# Nanobody designs against a Streptomyces Tn3 transposase DDE domain-containing protein

Target, the Tn3 transposase DDE domain-containing protein (possibly a single domain of it): MSLRLITRQSSSNGSAYRADLIARYVRTTDWAEELQLLAEATRYDKDNPGAPSLVDELHGARLGDVA

Starting nanobody, numbered sequentially: QVQLVESGGGLVQAGGSLRLSCAASGNIYRILAMGWYRQTPGSQRELVATILLGFKSSAGNTNYVDSVKGRFTISGDNAKNTVYLQMSSLKPEDTAVYYCNLDAVDDDDLELYDYWGQGTQVTVSS

Co-folded model of the target and the binder:
Amino acid sequence: MSLRLITRQSSSNGSAYRADLIARYVRTTDWAEELQLLAEATRYDKDNPGAPSLVDELHGARLGDVA
Amino acid sequence: QVQLVESGGGLVQAGGSLRLSCAASGNIYRILAMGWYRQTPGSQRELVATILLGFKSSAGNTNYVDSVKGRFTISGDNAKNTVYLQMSSLKPEDTAVYYCNLDAVDDDDLELYDYWGQGTQVTVSS
Repeated sequence: MSLRLITRQSSSNGSAYRADLIARYVRTTDWAEELQLLAEATRYDKDNPGAPSLVDELHGARLGDVA
Repeated sequence: QVQLVESGGGLVQAGGSLRLSCAASGNIYRILAMGWYRQTPGSQRELVATILLGFKSSAGNTNYVDSVKGRFTISGDNAKNTVYLQMSSLKPEDTAVYYCNLDAVDDDDLELYDYWGQGTQVTVSS
């Protein structure tokens, strides 16, 4: 059933998505990109209230700490 | 709808000070950045100062155009959705219309938008 593959993609999107977004946030020097990444993280948190806050992770992120 | 209300502009002698305020109201979920821009007739709008209400841990969460560094200070009050620009040691070349700007996530569709005030005139006489 393709719905289960879509659900797996969403779960993978959750973990891989978070890691990619955190890495981009830490490395960016572009002000517009930083704002867009913060907006994406804000939307993620509203859509995923049971998950650890992505916005909070970006706030606490340090260079080299992102897994 | 989001509305920005600017205040604090006016006429001041060179060397004087003014404090601009910009209060945001309306359907805002989260403000991510605030700023002040200025424009004179016939020119493009110039960035004056920005403040990121954010999350990078560096000391560089504010940014200024070189011509105002040491004279202008941007600050924000997140509880009041308000941004301020303290202007000191004003010069005639600071004469312009000053616009406040907000980059915020809209509460209805959770998209990032930029919002602009109507502008407030600052005139510095010699």

All structures and binding effects described here were computed, and none was measured.

## L112P

The predicted result for L112P, in the binder's CDR3, was a setback. Neither this design nor the starting sequence could be placed reliably on the target, so no contact explained the difference. The starting sequence remained the parent.

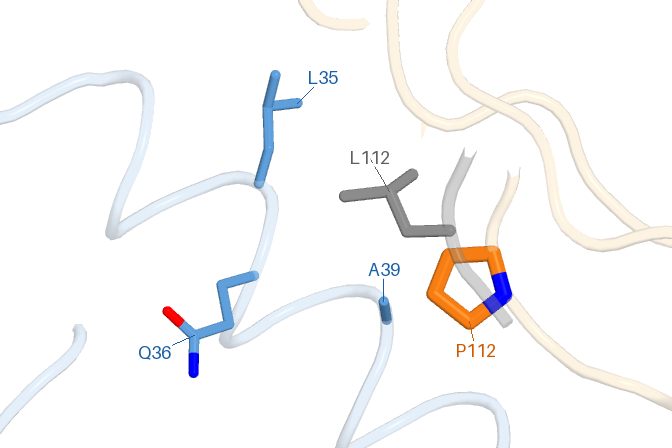
L112P near target Leu35, Gln36 and Ala39, with the old side chain in gray, the new one in orange and target residues in blue. Dashes in these pictures mark polar contacts in a single prediction; only those that persist from model to model count as bonds in the text.

## D106G

Predicted engagement of the target intensified greatly with D106G. The new CDR3 glycine made no consistent target contact, so the benefit was probably indirect, perhaps from freeing the backbone or removing a charge from a very acidic loop. This design became the parent.

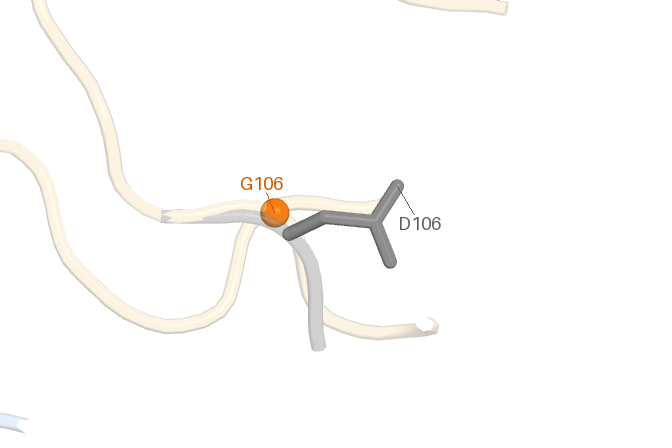
D106G, with no target residue close enough to be drawn.

## G54I and Y115W

G54I with Y115W appeared to improve modelled binding greatly. In CDR2, Gly54 had only grazed target Val55, whereas Ile54 lay against both Leu38 and Val55. Binder Leu32 gained contact with Leu35 and the Gly60 backbone hydrogen-bonded to Arg62, while binder Lys56 lost contact with Asp56.

Position 115 in CDR3 had no steady contact before or after. Added hydrophobic burial at 54 was therefore the likelier explanation, although the swaps were not separated. Both were carried into the new parent.

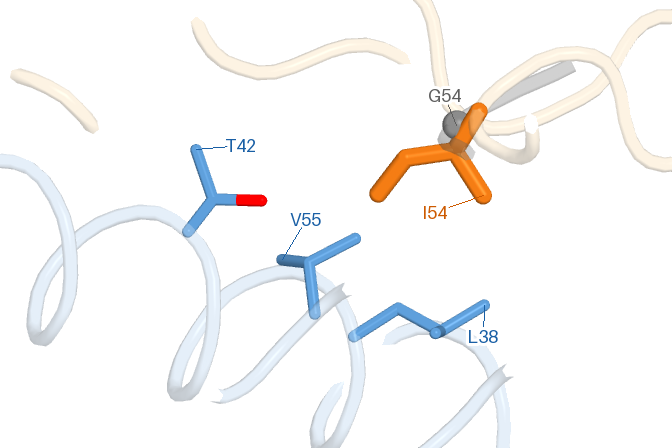
G54I with target Leu38, Thr42 and Val55.

## L32W and S57G

L32W with S57G was a large predicted setback. In CDR1, Leu32 had rested against target Leu35, Leu38 and Ala39, while Trp32 exchanged Leu35 for Thr42. Binder Tyr29 lost Thr42 and Lys46, and Arg30 lost Thr42, suggesting that the bulky indole displaced its neighbors. Gly57 also gave up the serine's faint contact with His59. The parent was kept.

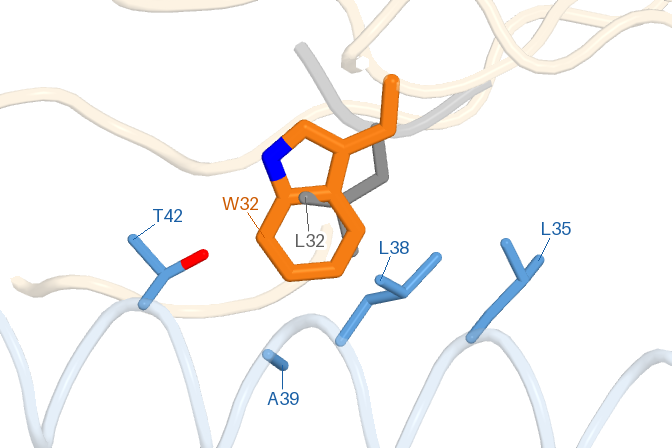
L32W with target Leu35, Leu38, Ala39 and Thr42.

## S57D and L110Y

Modelled engagement was essentially unchanged by S57D with L110Y. In CDR2, Asp57 turned a marginal contact with target His59 into a hydrogen bond. In CDR3, Tyr110 matched the leucine, lying against Arg43 and Lys46 and keeping a backbone hydrogen bond to Arg43, which needs no particular side chain. Neither swap was retained.

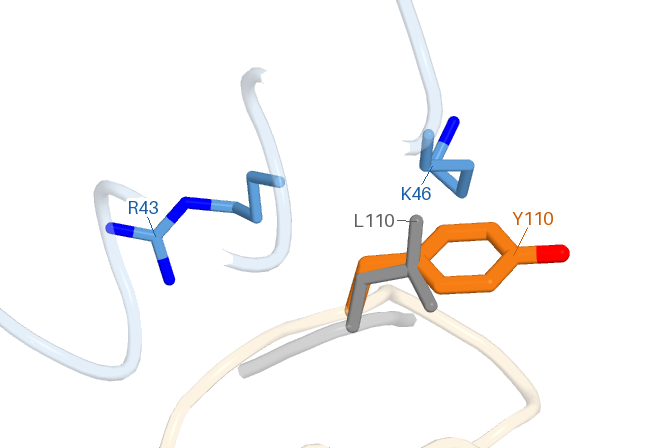
L110Y with target Arg43 and Lys46.

## L32Y and L112Y

L32Y with L112Y appeared to impair predicted binding severely. In the parent, Leu32 had met target Leu35, Leu38 and Ala39, and Leu112 had met Leu35 and Gln36. With both tyrosines, the binder no longer had a dependable placement. Crowding around Leu35 was plausible, but this design alone could not implicate either ring. The parent stood.

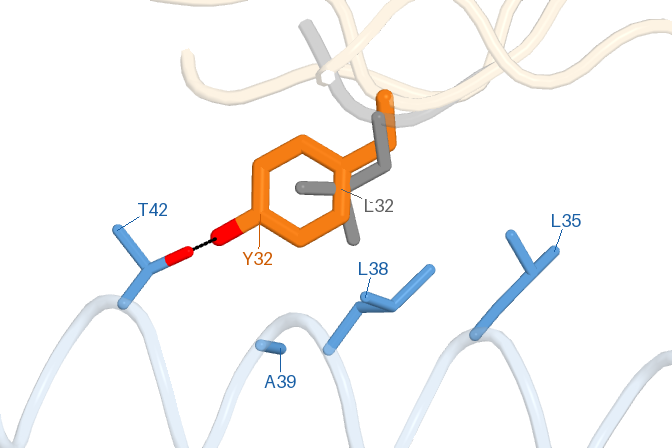
L32Y with target Leu35, Leu38, Ala39 and Thr42.

## Y29S and S57F

The computed result for Y29S with S57F was a setback. Ser29 lost the tyrosine's contacts with target Thr42 and Lys46, presumably for lack of reach, while Phe57 settled against His59. Binder Tyr37 and Leu47 gained contacts with Trp31, but the Leu32 contact with Leu35, the Phe55 contact with Leu58 and the Asn61 hydrogen bond to Arg62 disappeared. Both swaps were dropped.

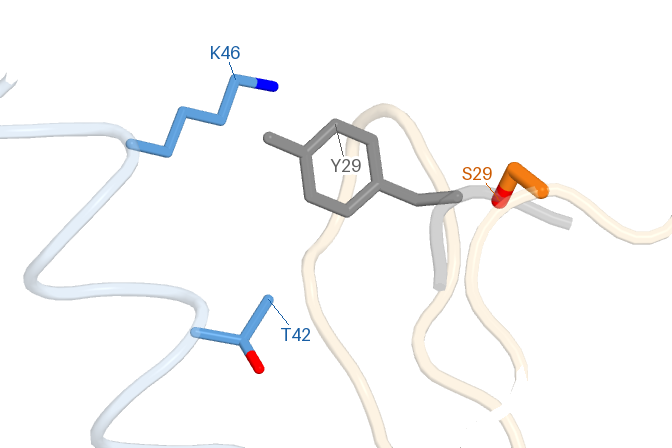
Y29S with target Thr42 and Lys46.

## L52M and F55T

Predicted engagement waned sharply with the CDR2 swaps L52M and F55T. Met52 reached beyond the leucine's partner, target Trp31, to Glu34, Leu35 and Leu38, and binder Arg30 gained Val55. However, Phe55 had spanned Leu38, Val55, Leu58, His59 and Arg62, and Thr55 kept only His59. The hydrogen bonds from binder Gly60 and Asn61 to Arg62 also vanished.

Removing a ring that bridged the target's helices was the likelier cause, though it was not tested alone. The parent was unchanged.

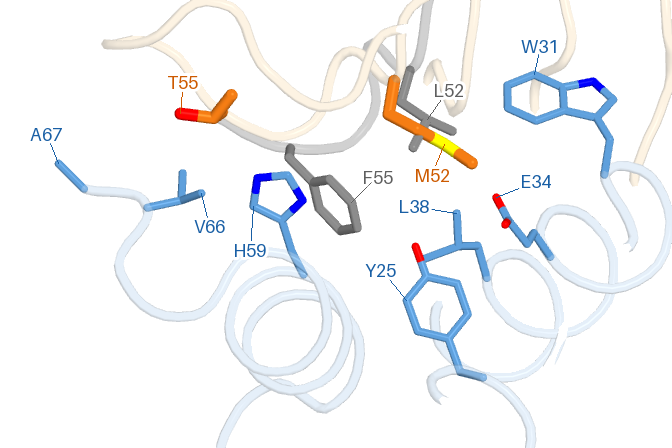
L52M and F55T with target Tyr25, Trp31, Glu34, Leu38, His59, Val66 and Ala67.

## L32S

L32S appeared to weaken modelled binding greatly. Where leucine had covered target Leu35, Leu38 and Ala39, serine only brushed Leu35, and binder Phe55 and Asn61 both lost Arg62. This single swap suggested that a small polar residue could not fill the hydrophobic site, and that the effect spread across the interface. Leu32 was kept.

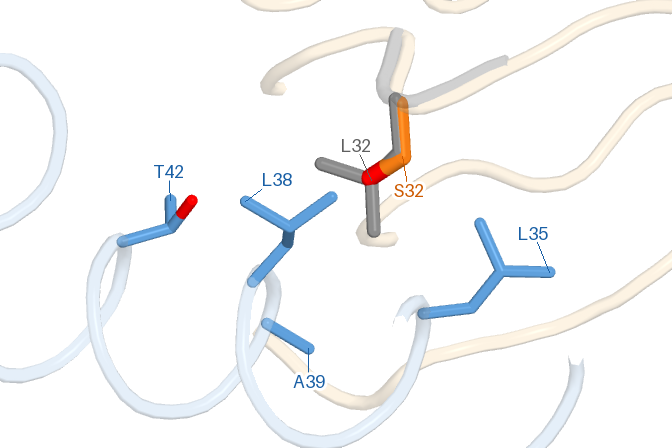
L32S with target Leu35, Leu38, Ala39 and Thr42.

## A33F and L112K

A33F with L112K was a predicted setback. The binder shifted, and although Phe33 in CDR1 still touched target Trp31 as alanine had, Lys112 left Leu35 and Gln36 for Leu3. Binder Val105 and Asp109 picked up Ile6, and the Asp107 backbone bonded to Lys46.

Meanwhile, binder Leu32 lost Leu35, Thr50 lost Trp31 and Leu110 lost its hydrogen bond to Arg43. Either extra bulk beside Trp31 or a charge beside Leu35 could have driven the shift. Neither swap was kept.

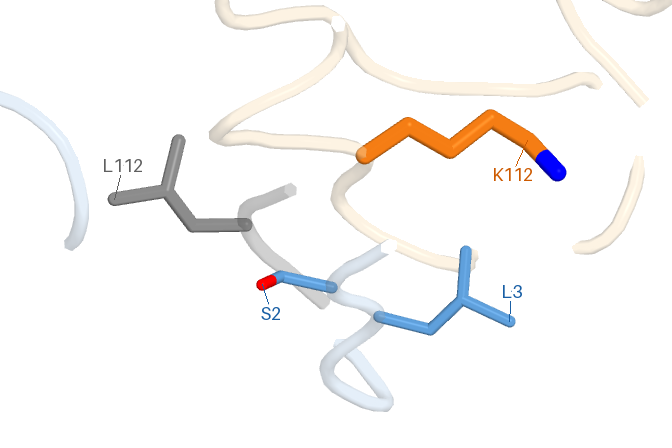
L112K with target Ser2 and Leu3, showing the old binder laid onto the new pose.

## Y29W

Computed engagement waned with Y29W. Tryptophan kept the tyrosine's contact with target Lys46 but lost Thr42, suggesting that the larger ring fitted less well against this stretch of helix. The parent retained Tyr29.

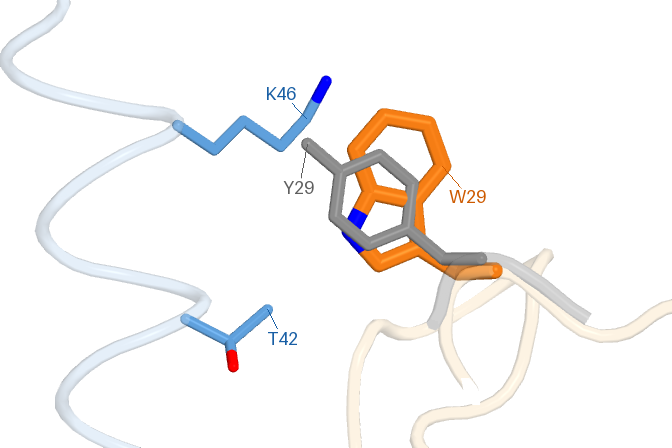
Y29W with target Thr42 and Lys46.

## I54G and G106D

I54G with G106D appeared to impair predicted binding severely. Gly54 lost the isoleucine's contacts with target Leu38 and Val55, while position 106 had no consistent contact in either form. These reversions left only Y115W, showing that it could not sustain the earlier gains alone. The parent kept Ile54 and Gly106.

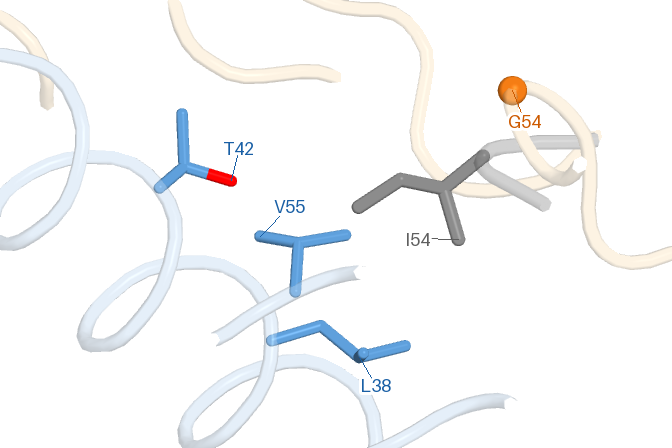
I54G with target Leu38, Thr42 and Val55.

## Y29F

Y29F was a neutral change in the predictions. Phenylalanine preserved the contacts with target Thr42 and Lys46, although binder Leu112 lost Gln36. Together with the serine and tryptophan designs, this suggested that a six-membered ring suited the site and that the hydroxyl was dispensable. The swap was not adopted.

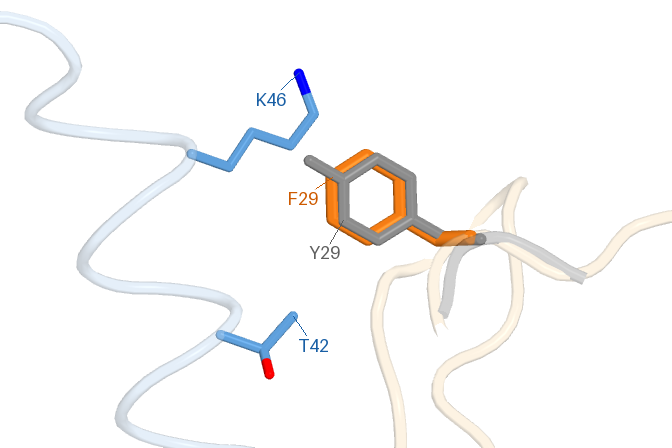
Y29F with target Thr42 and Lys46.

## S57T and V105L

Predicted engagement held steady with S57T and V105L. Thr57, like serine, only skimmed target His59, and Leu105 in CDR3 met Ala39 and Thr42 as valine had. The extra carbons found no new partners, consistent with the lack of gain. The parent stayed in place.

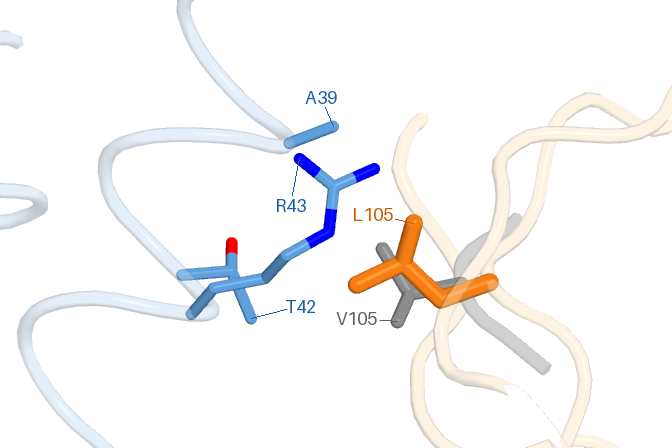
V105L with target Ala39, Thr42 and Arg43.

## L32V

L32V appeared to have little effect on modelled binding. Valine held target Leu35 and Leu38 but lost Ala39, which binder Leu112 picked up in place of Gln36. Unlike serine, a shorter branched aliphatic residue evidently supplied enough nonpolar surface. The parent kept its leucine.

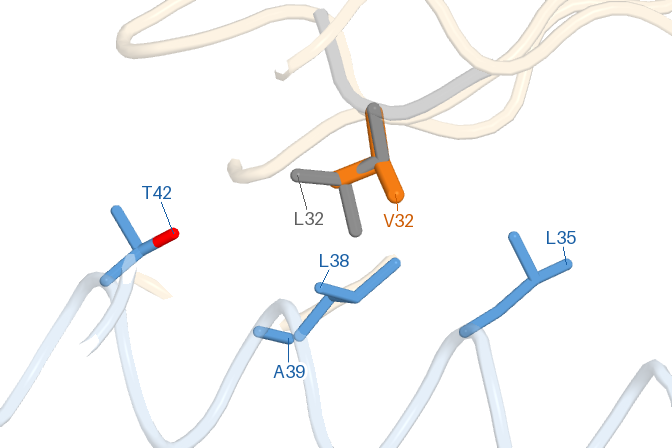
L32V with target Leu35, Leu38, Ala39 and Thr42.

## L112Y

The predicted result for L112Y alone was neutral. Tyrosine kept target Leu35 and exchanged Gln36 for Ala39, while the binder's Gly60 backbone lost its hydrogen bond to Arg62. This tolerance pointed to Tyr32, alone or combined with Tyr112, as the source of the earlier double-tyrosine loss. The swap was not carried forward.

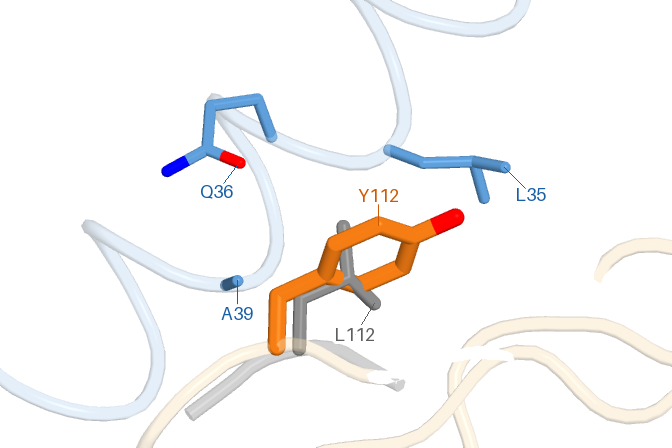
L112Y with target Leu35, Gln36 and Ala39.

## Final design and target preferences

The best design carried G54I, D106G and Y115W. It had a confidently modelled interface and was predicted to bind far better than the start.

Final sequence: QVQLVESGGGLVQAGGSLRLSCAASGNIYRILAMGWYRQTPGSQRELVATILLIFKSSAGNTNYVDSVKGRFTISGDNAKNTVYLQMSSLKPEDTAVYYCNLDAVGDDDLELYDWWGQGTQVTVSS

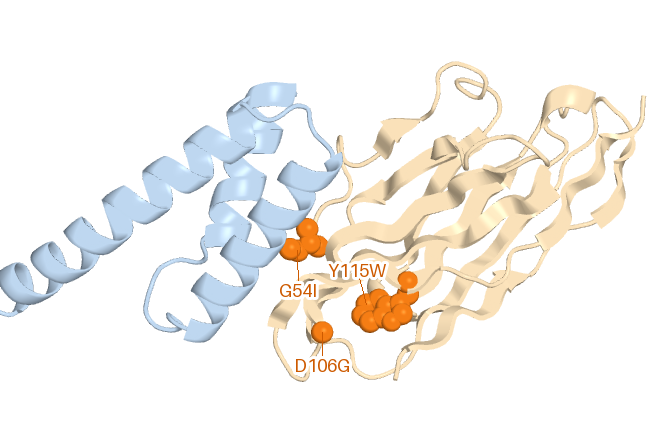
The final complex, with the target in pale blue, the binder in pale orange and side chains that differ from the start as orange spheres.

The predictions favored hydrophobic coverage of the target's helical surface around Leu35, Leu38, Ala39 and Val55. On the binder, this meant leucine or valine at 32 and, on evidence from paired swaps, isoleucine at 54 and phenylalanine at 55. Tyrosine or phenylalanine at 29 suited target Thr42 and Lys46, and leucine or tyrosine at 112 suited Leu35. Glycine was favored over aspartate at 106 despite making no steady contact.

Around this core, binder Ala33, Thr50 and Leu52 met target Trp31, Gly60 and Asn61 hydrogen-bonded to Arg62, and the Leu110 backbone bonded to Arg43. Binder positions 57, 105 and 110 accepted some variation without a net gain.

The predictions disfavored serine at 32 and tryptophan at 29. In paired swaps, they also disfavored aromatics at 32, small residues at 29, 54 or 55, and Phe33 with Lys112. New contacts at the edges did not compensate when the central hydrophobic contacts were lost.